A binder for this site has to satisfy two kinds of chemistry at once. The target presents a helix with greasy and aromatic side chains along one part and positively charged ones close by, flanked by strands and loops that offer polar groups and exposed backbone. A binder therefore needs nonpolar surface that fits closely, and acidic groups placed where the positive charges lie. The target is the PsbP C-terminal domain-containing protein from Verrucomicrobiota, and the binder is a minibinder of 74 residues. All structures and all binding outcomes below were computed; none was measured.

Target sequence: MIPKVLSPLLVLLLWLTSGNALQAGKLSFSNGRFSVEIPAGWKQSSIKGESSALLQFDAPGGSGSFSAYQLPVVKERKADLEGTLTAWIRAFEKAGLKLSAKVQSQKQENFDGKPAIFGVVPVEATAQGVAVRFTYYLVLIDAKDSVILMQAALPRPLTPELQKDALSIIQSFREKSPGS

Starting binder sequence: MYIFFLTEEEMKKLFEALKKNKKFKLIDMEKSDGSYYFVTFKDDDGNRFLLFIHGGYYAVFASNPKLFKKLLSQ

Structure prediction before any mutation:
């Protein structure tokens, strides 16, 4: 269950740009191995290519975002999803994002047939003396030979439409079936 | 904040570049036994680099991607 959440992220908000809208729809990444469905009105961020993100989209209105990463996994090593989530949240804190409420997390045993962990991370940052509040939805998925990290940054107060969009992107995650 | 996944060699190069750059100061270091290791550098302009090692991953959380790329290319 995902709690109601919060205002824009300082770091993501500093990514102001007029990037031209690119189409919503089914988008593939990692050489076509994985896909998500991006809702209408979300636009590929103009900062695409300035990080290791494989997907990077801005929400309508410009204050929310979605990104996907593929973390390399050493072969024959079982992924530590809980430890990775903990470390990622710690990195947020060290980047100056204060936890503004309790982190909630839930293991999922069958997320597109894969183990996953879902985290809800409410944060607050200060940008030029102004408090900015948002909530991250983080999903780590054990795809056996790699870990997929999806994150959505949602501004507070959270609108139902933006929350629904972010959840729909996350829930649309699929790995291409073998032989397809 | 910009996230970059690095090879071990690239992480070592970045760390050395940050140590050599007199504008950067190491402001934080955290090690969890068997889990993760963080090192944070910050310069006088507010640029911040969090060097992160966990589970065989080498990553940097960078506030300034252009400066990151410059440091890595030295």
């Amino acid at each position: 269950m995902i709690p109601k959440v919060l205002s824009p992220l300082l770091v993501l908000l500093l990514w102001l740009t007029s990037g031209n809208a690119l189409q919503a729809g089914k988008l593939s990444f990692s050489n076509g191995r994985f896909s998500v469905e991006i809702p209408a009105g979300w636009k590929q961020s103009s900062i695409k290519g300035e990080s290791s993100a494989l997907l990077q989209f801005d929400a309508p209105g410009g204050s929310g975002s979605f990104s996907a990463y593929q973390l390399p996994v050493v072969k024959e090593r079982k992924a530590d999803l809980e430890g990775t989530l903990t470390a990622w949240i710690r990195a947020f804190e060290k980047a100056g994002l204060k936890l503004s409420a309790k982190v909630q997390s839930q293991k999922q045993e069958n997320f597109d047939g894969k183990p996953a962990i879902f985290g809800v991370v409410p944060v607050e940052a200060t940008a030029q003396g102004v408090a900015v509040r948002f909530t991250y939805y983080l999903v780590l998925i054990d795809a056996k030979d790699s870990v997929i990290l999806m994150q959505a940054a949602l501004p507070r107060p959270l609108t139902p439409e933006l929350q629904k969009d972010a959840l729909s992107i996350i829930q649309s995650f699929r790995e291409k079936s073998p032989g397809s | 904040m910009y996230i970059f996944f690095l090879t071990e060699e690239e992480m070592k190069k970045l760390f050395e570049a940050l140590k050599k750059n007199k504008k950067f100061k190491l402001i934080d270091m955290e090690k969890s036994d068997g889990s993760y290791y963080f090192v944070t550098f910050k310069d006088d302009d507010g640029n911040r680099f969090l060097l992160f090692i966990h589970g065989g991953y080498y990553a940097v959380f960078a506030s300034n991607p252009k400066l990151f790329k410059k440091l890595l290319s030295q």

In the starting model, the binder's Phe5, Phe52 and Phe61 gathered around the target's Trp88, while its Glu30 formed salt bridges with the target's Arg90 and Lys94. The binder's first strand ran beside the target's Ser52 and paired with it through backbone hydrogen bonds. This design was the first running best.

### Glu30 to Arg, with Gly56 to Asp

Glu30, on the binder's second strand, packed against the target's Arg90 and Lys94 and formed salt bridges with both. Gly56, in a loop, only grazed the target's Arg77. Against the target, the Glu30 to Arg, Gly56 to Asp variant was predicted to perform worse than the running best, which stayed unchanged. Neither new side chain could be placed reliably in the model. Arg30 would have set positive charge against positive charge, a likely cost, although the two mutations were not separated.

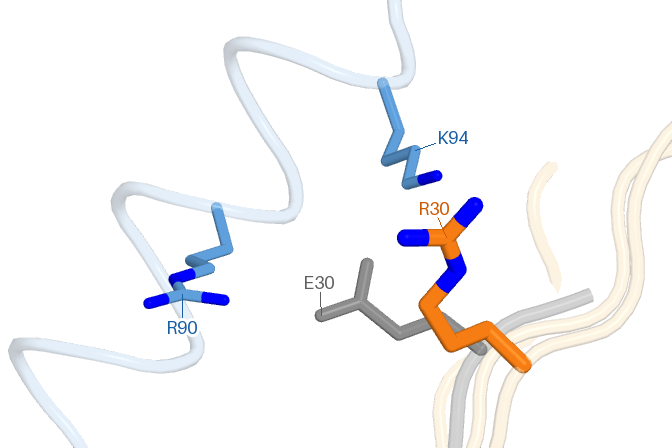
Glu30 to Arg near the target's Arg90 and Lys94, with the old side chain in gray, the new one in orange and the target's residues in blue. Dashes in these pictures mark polar contacts in a single prediction; the discussion ignores those that don't recur across predictions.

### Phe5 to Val, with Phe38 to Glu

Phe5, on the first strand, lay against the target's Ser52, Tyr69, Leu71 and Trp88, and its backbone hydrogen-bonded to Ser52. Phe38, on the third strand, covered Ala87, Arg90, Ala91 and Lys94. The predicted consequence of Phe5 to Val and Phe38 to Glu was weakened binding, so neither was kept. The model gave no dependable position for Val5 or Glu38. Both mutations removed an aromatic ring from a largely nonpolar contact, which may explain the loss, but the pair cannot be divided into separate effects.

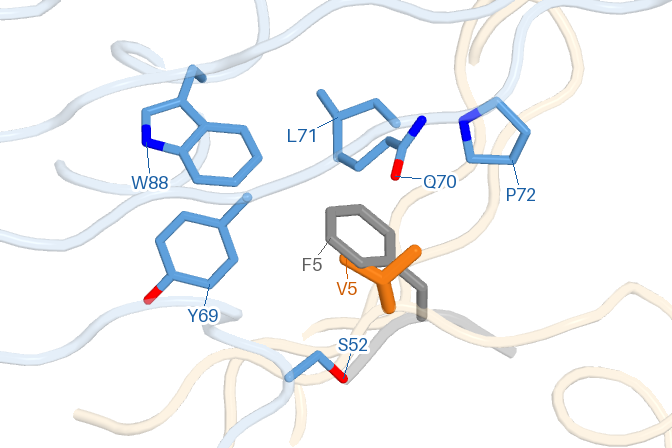
Phe5 to Val near the target's Ser52, Tyr69, Gln70, Leu71, Pro72 and Trp88.

### Gly55 to Ala

Gly55 sat in a loop of the binder and had no lasting contact with the target. Gly55 to Ala was predicted to make binding no different, and the running best kept its glycine. Ala55 made only a glancing contact with the target's Val74, while the binder's Tyr57 gained contact with Thr84. One added methyl group at the margin of the interface probably had little to act on.

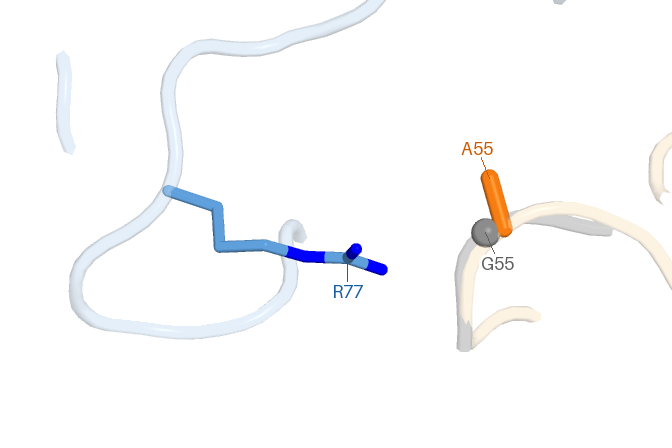
Gly55 to Ala, shown with the target's Arg77.

### Glu30 to Leu

This variant returned to Glu30 and its salt bridges with the target's Arg90 and Lys94, this time as a single mutation to a nonpolar side chain. Against the target, the Glu30 to Leu variant was predicted to perform worse than the running best, and Glu30 remained. Leu30 had no well-defined place in the model. Leucine carries no charge to pair with the two basic residues, and that is the likeliest reason for the loss.

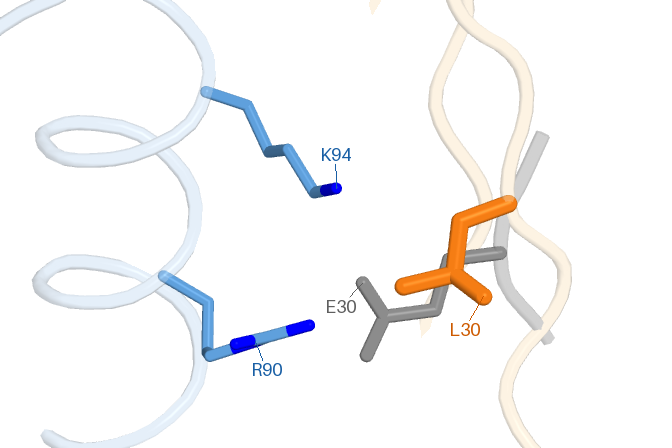
Glu30 to Leu near the target's Arg90 and Lys94.

### Gly55 to Thr

The same loop glycine, without a steady partner on the target, was next replaced by a larger, polar residue. The predicted consequence of Gly55 to Thr was preserved binding, with no gain that would displace the running best. Thr55 found no steady contact either. Nearby, the binder's Phe5 gained contact with the target's Pro72, while His54 lost its contact with Gly83 and its hydrogen bonds to Thr84. Those hydrogen bonds were perhaps worth little in the prediction, since their loss came with no clear penalty.

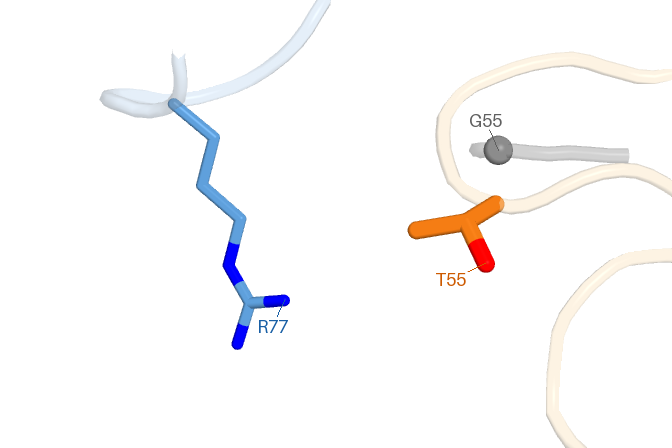
Gly55 to Thr, shown with the target's Arg77.

### Leu50 to Gln

Leu50, on the binder's fourth strand, packed against the target's Ala91 and Lys94. Leu50 to Gln was predicted to make binding weaker, and the leucine stayed. The model did not settle on a position for Gln50. Glutamine is polar, and it probably paid a price for replacing a nonpolar side chain beside Ala91.

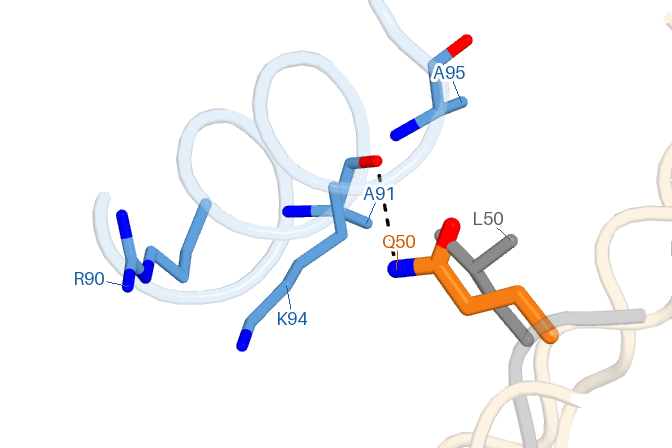
Leu50 to Gln near the target's Arg90, Ala91, Lys94 and Ala95.

### Tyr2 to Phe, with Tyr57 to Phe

Each of these mutations removed a hydroxyl group and kept the ring. Tyr2, on the first strand, touched the target's Glu50 and Ser51; Tyr57, on the fifth, touched Leu71, Pro72 and Val73. Against the target, the double variant was predicted to perform on par with the running best, and neither mutation was carried forward. Phe2 rested on Ile47 and Glu50, and Phe57 on Leu71, Pro72 and Thr84. The retained rings probably preserved most of the packing.

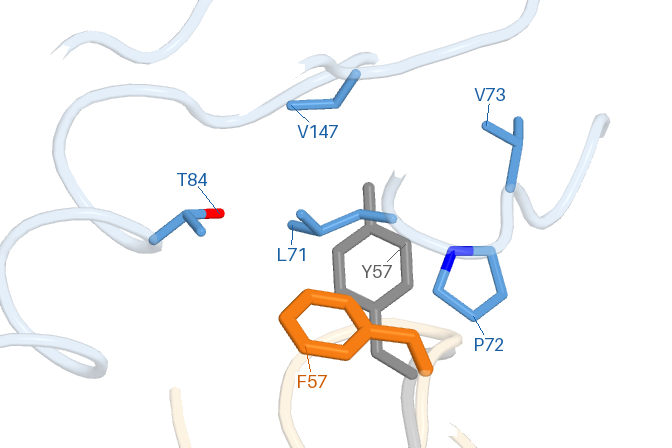
Tyr57 to Phe near the target's Leu71, Pro72, Val73, Thr84 and Val147.

### Leu50 to Asp

Leu50, still in contact with the target's Ala91 and Lys94, was now exchanged for an acidic residue. The predicted consequence of Leu50 to Asp was weakened binding, and the running best did not change. Asp50 could not be positioned with any certainty. An acid near Lys94 might have been expected to help, but the cost of placing a charge beside nonpolar surface seems to have outweighed any attraction.

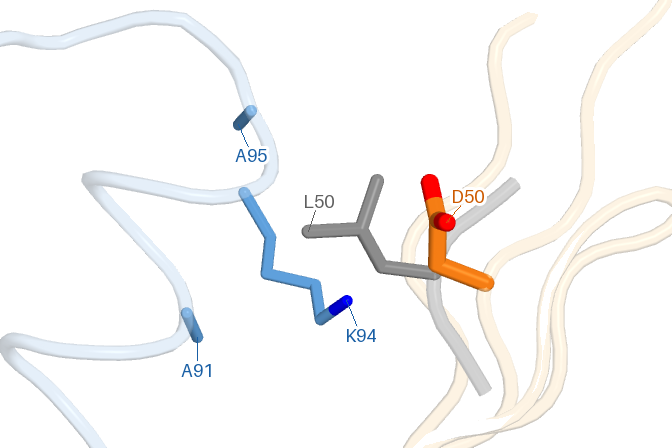
Leu50 to Asp near the target's Ala91, Lys94 and Ala95.

### Leu50 to Ala

Here the same leucine, packed on Ala91 and Lys94, was cut back to a single methyl group. Leu50 to Ala was predicted to make binding much stronger. It became the new running best, and Ala50 was carried forward. Ala50 packed on the target's Lys94 and Ala95. At the binder's first residue, Met1 gained contact with Leu97 and backbone hydrogen bonds to Tyr136 and Gln151, although Glu30 lost its packing on Arg90 and His54 lost contacts with Gly83 and Thr84. A smaller nonpolar side chain may have allowed a closer approach.

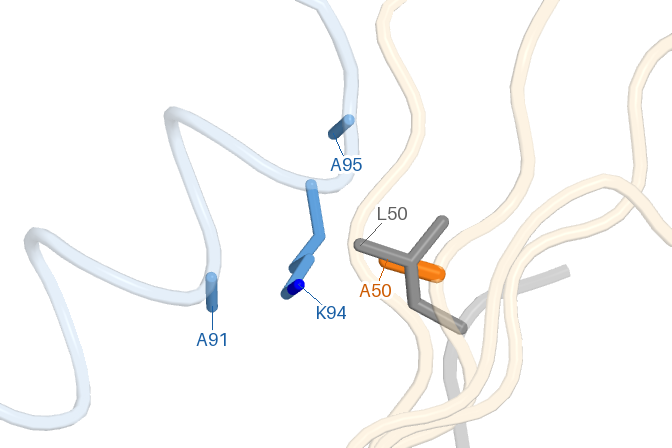
Leu50 to Ala near the target's Ala91, Lys94 and Ala95.

### Phe61 to Tyr

Phe61, on the fifth strand, packed against the target's Trp88, Ala91 and Phe92. The mutation added one hydroxyl group to its ring. Against the target, the Phe61 to Tyr variant was predicted to perform far worse than the running best, so Phe61 was retained. Tyr61 had no trustworthy placement. The likely fault is a polar group introduced among nonpolar neighbors.

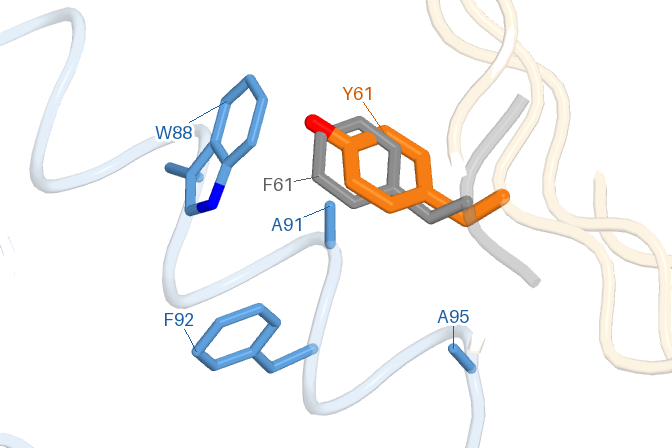
Phe61 to Tyr near the target's Trp88, Ala91, Phe92 and Ala95.

### Ala50 to Met

Ala50, packed on Lys94 and Ala95, was exchanged for a long nonpolar side chain. The predicted consequence of Ala50 to Met was severely weakened binding, and Ala50 stayed. Met50 packed on Ala91 and Lys94, and some contacts appeared elsewhere, but Met1 lost its contacts with Phe92 and Leu97 and its hydrogen bond to Tyr136. Met50 was nonpolar, so its size is the likelier problem.

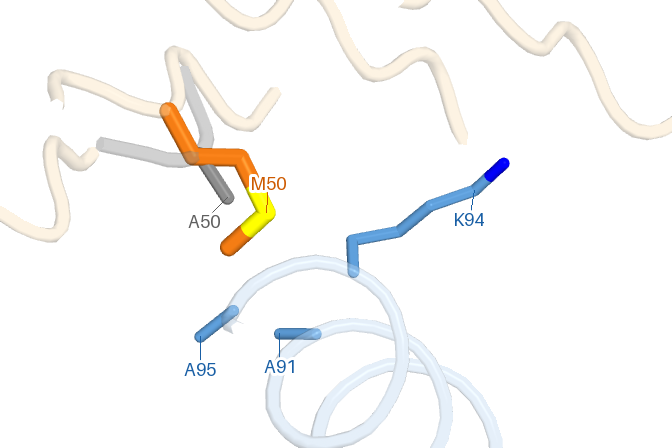
Ala50 to Met near the target's Ala91, Lys94 and Ala95.

### Tyr2 to His, with Thr40 to Lys

In the running best, Tyr2 packed on the target's Ile47 and Ser51, while Thr40, on the third strand, just brushed Lys94. Tyr2 to His with Thr40 to Lys was predicted to make binding much weaker, and both original residues remained. Neither replacement settled into a clear position. Lys40 would have brought a second positive charge toward Lys94, a plausible cost, but the share due to His2 is unknown.

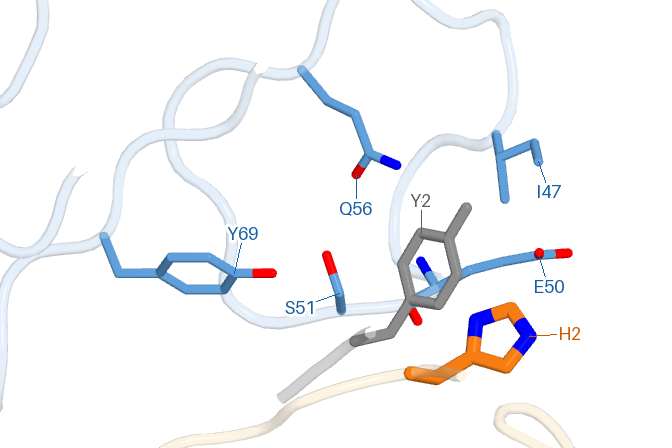
Tyr2 to His near the target's Ile47, Glu50, Ser51, Gln56 and Tyr69.

### Tyr2 to Phe, with Tyr57 to Phe, beside Ala50

This pair had been tried before, when residue 50 was leucine. Now Tyr2 touched Ile47 and Ser51, and Tyr57 touched Pro72. Against the target, the double variant was predicted to perform far worse than the running best, which kept both tyrosines. Phe2 packed on Ile47 and Glu50, and Phe57 still packed on Pro72. Backbone hydrogen bonds from Met1 to Tyr136 and Gln151, and from Ile3 to Tyr69, were lost. Contacts at the mutated positions do not explain so large a drop.

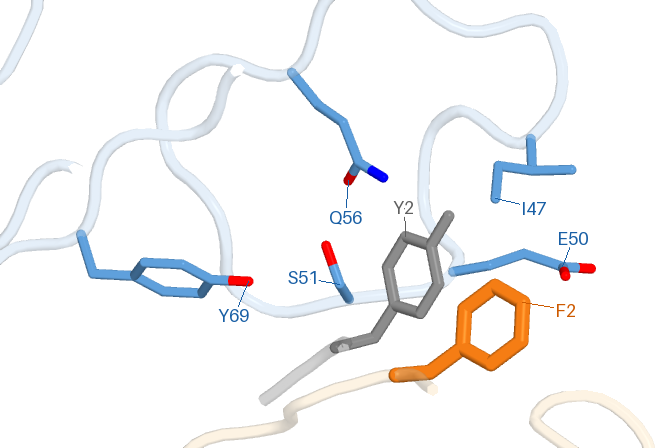
Tyr2 to Phe near the target's Ile47, Glu50, Ser51, Gln56 and Tyr69.

### Phe4 to Ile, with Ala50 to Val

Phe4, on the first strand, packed on the target's Glu50 and Ser51, and Ala50 packed on Lys94 and Ala95. The predicted consequence of the two mutations together was strengthened binding, and both were carried forward in a new running best. Ile4 kept only the contact with Ser51, while Val50 kept both of its predecessor's. The binder's Arg48 gained a hydrogen bond to the backbone of Lys94, and Pro65 and Lys66 reached Ile47. Val50 remained compact and nonpolar, which may have helped, but the gain cannot be assigned to either mutation.

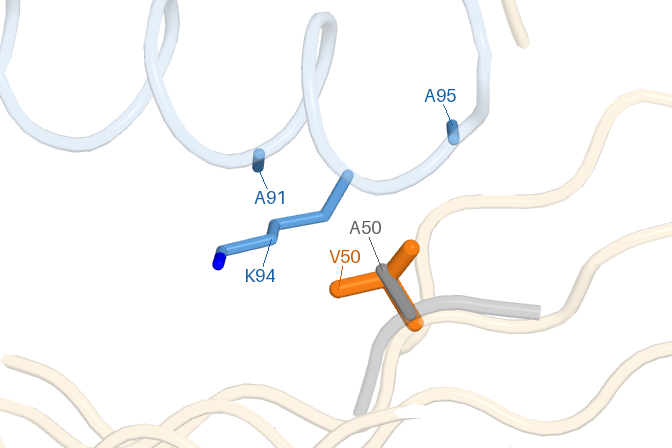
Ala50 to Val near the target's Ala91, Lys94 and Ala95.

### Leu72 to Lys

Leu72, on the binder's second helix, had no steady contact with the target. Leu72 to Lys was predicted to make binding stronger, and Lys72 joined the running best. It came only marginally within reach of the target's Glu50. Attraction between opposite charges may have contributed, but so light a contact is thin evidence. Phe52 also gained contact with Trp88 and Ala91, while Tyr2, Phe38 and Arg48 each lost one.

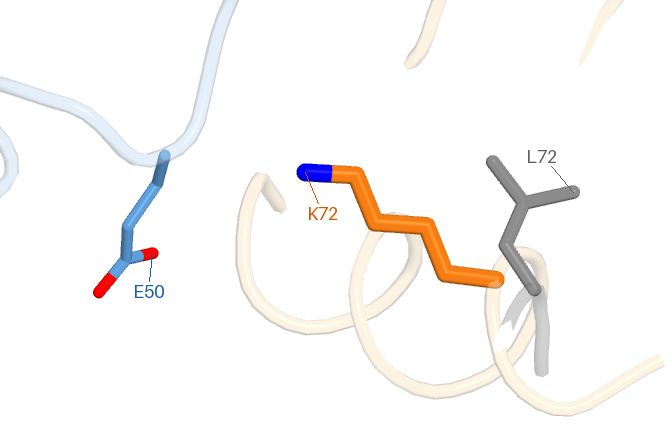
Leu72 to Lys near the target's Glu50.

### Ile3 to Lys, with Pro65 to His

Ile3 packed on the target's Tyr69 and Trp88 and hydrogen-bonded through its backbone to Ser52 and Tyr69. Pro65, on the second helix, packed on Ile47. Against the target, the Ile3 to Lys, Pro65 to His variant was predicted to perform worse than the running best, and neither mutation was kept. Yet Lys3 preserved the old contacts and added Leu149 and a hydrogen bond to Gln151, and His65 added one to Glu50. The contacts do not account for the loss.

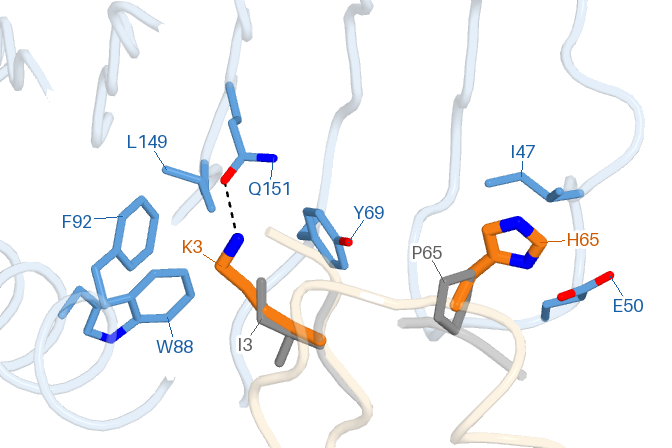
Ile3 to Lys and Pro65 to His near the target's Ile47, Glu50, Tyr69, Trp88, Phe92, Leu149 and Gln151.

### The final design

The overall best was the variant that introduced Lys72. It differed from the starting design by Phe4 to Ile, Leu50 to Val and Leu72 to Lys, and was predicted to bind far better.

Final binder sequence: MYIIFLTEEEMKKLFEALKKNKKFKLIDMEKSDGSYYFVTFKDDDGNRFVLFIHGGYYAVFASNPKLFKKLKSQ

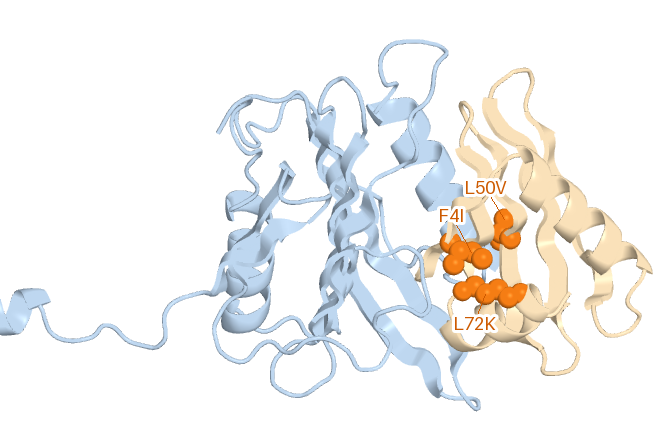
The whole final complex, with the target in pale blue, the binder in pale orange, and the side chains that differ from the start, Ile4, Val50 and Lys72, as orange spheres.

### What this target wants from a binder

The predictions favor an aromatic, fully nonpolar side chain at binder position 61, against the target's Trp88, Ala91 and Phe92; even one added hydroxyl was costly. They favor an acid at position 30, facing Arg90 and Lys94, since leucine alone was worse and arginine was worse in a pair. Position 50, beside Lys94 and Ala95, calls for a small or compact nonpolar residue: alanine clearly surpassed leucine, valine did well alongside Ile4, and glutamine, aspartate and methionine all lost ground.

Other lessons are less certain. Phe5 and Phe38 appear worth keeping as aromatic residues, but they were changed only together. Ile3 supplies backbone hydrogen bonds and nonpolar packing, though its replacement was tested only alongside one at Pro65. The tyrosines at positions 2 and 57 could both lose their hydroxyls in the starting design but not once Ala50 was present, so a mutation should be judged again when its surroundings change. Position 55 tolerated small changes without reward, and a lysine at position 72, near Glu50, was favorable. The predictions advise against polar groups in the nonpolar contacts around Trp88 and Ala91, bulk at position 50, and added positive charge facing Arg90 and Lys94.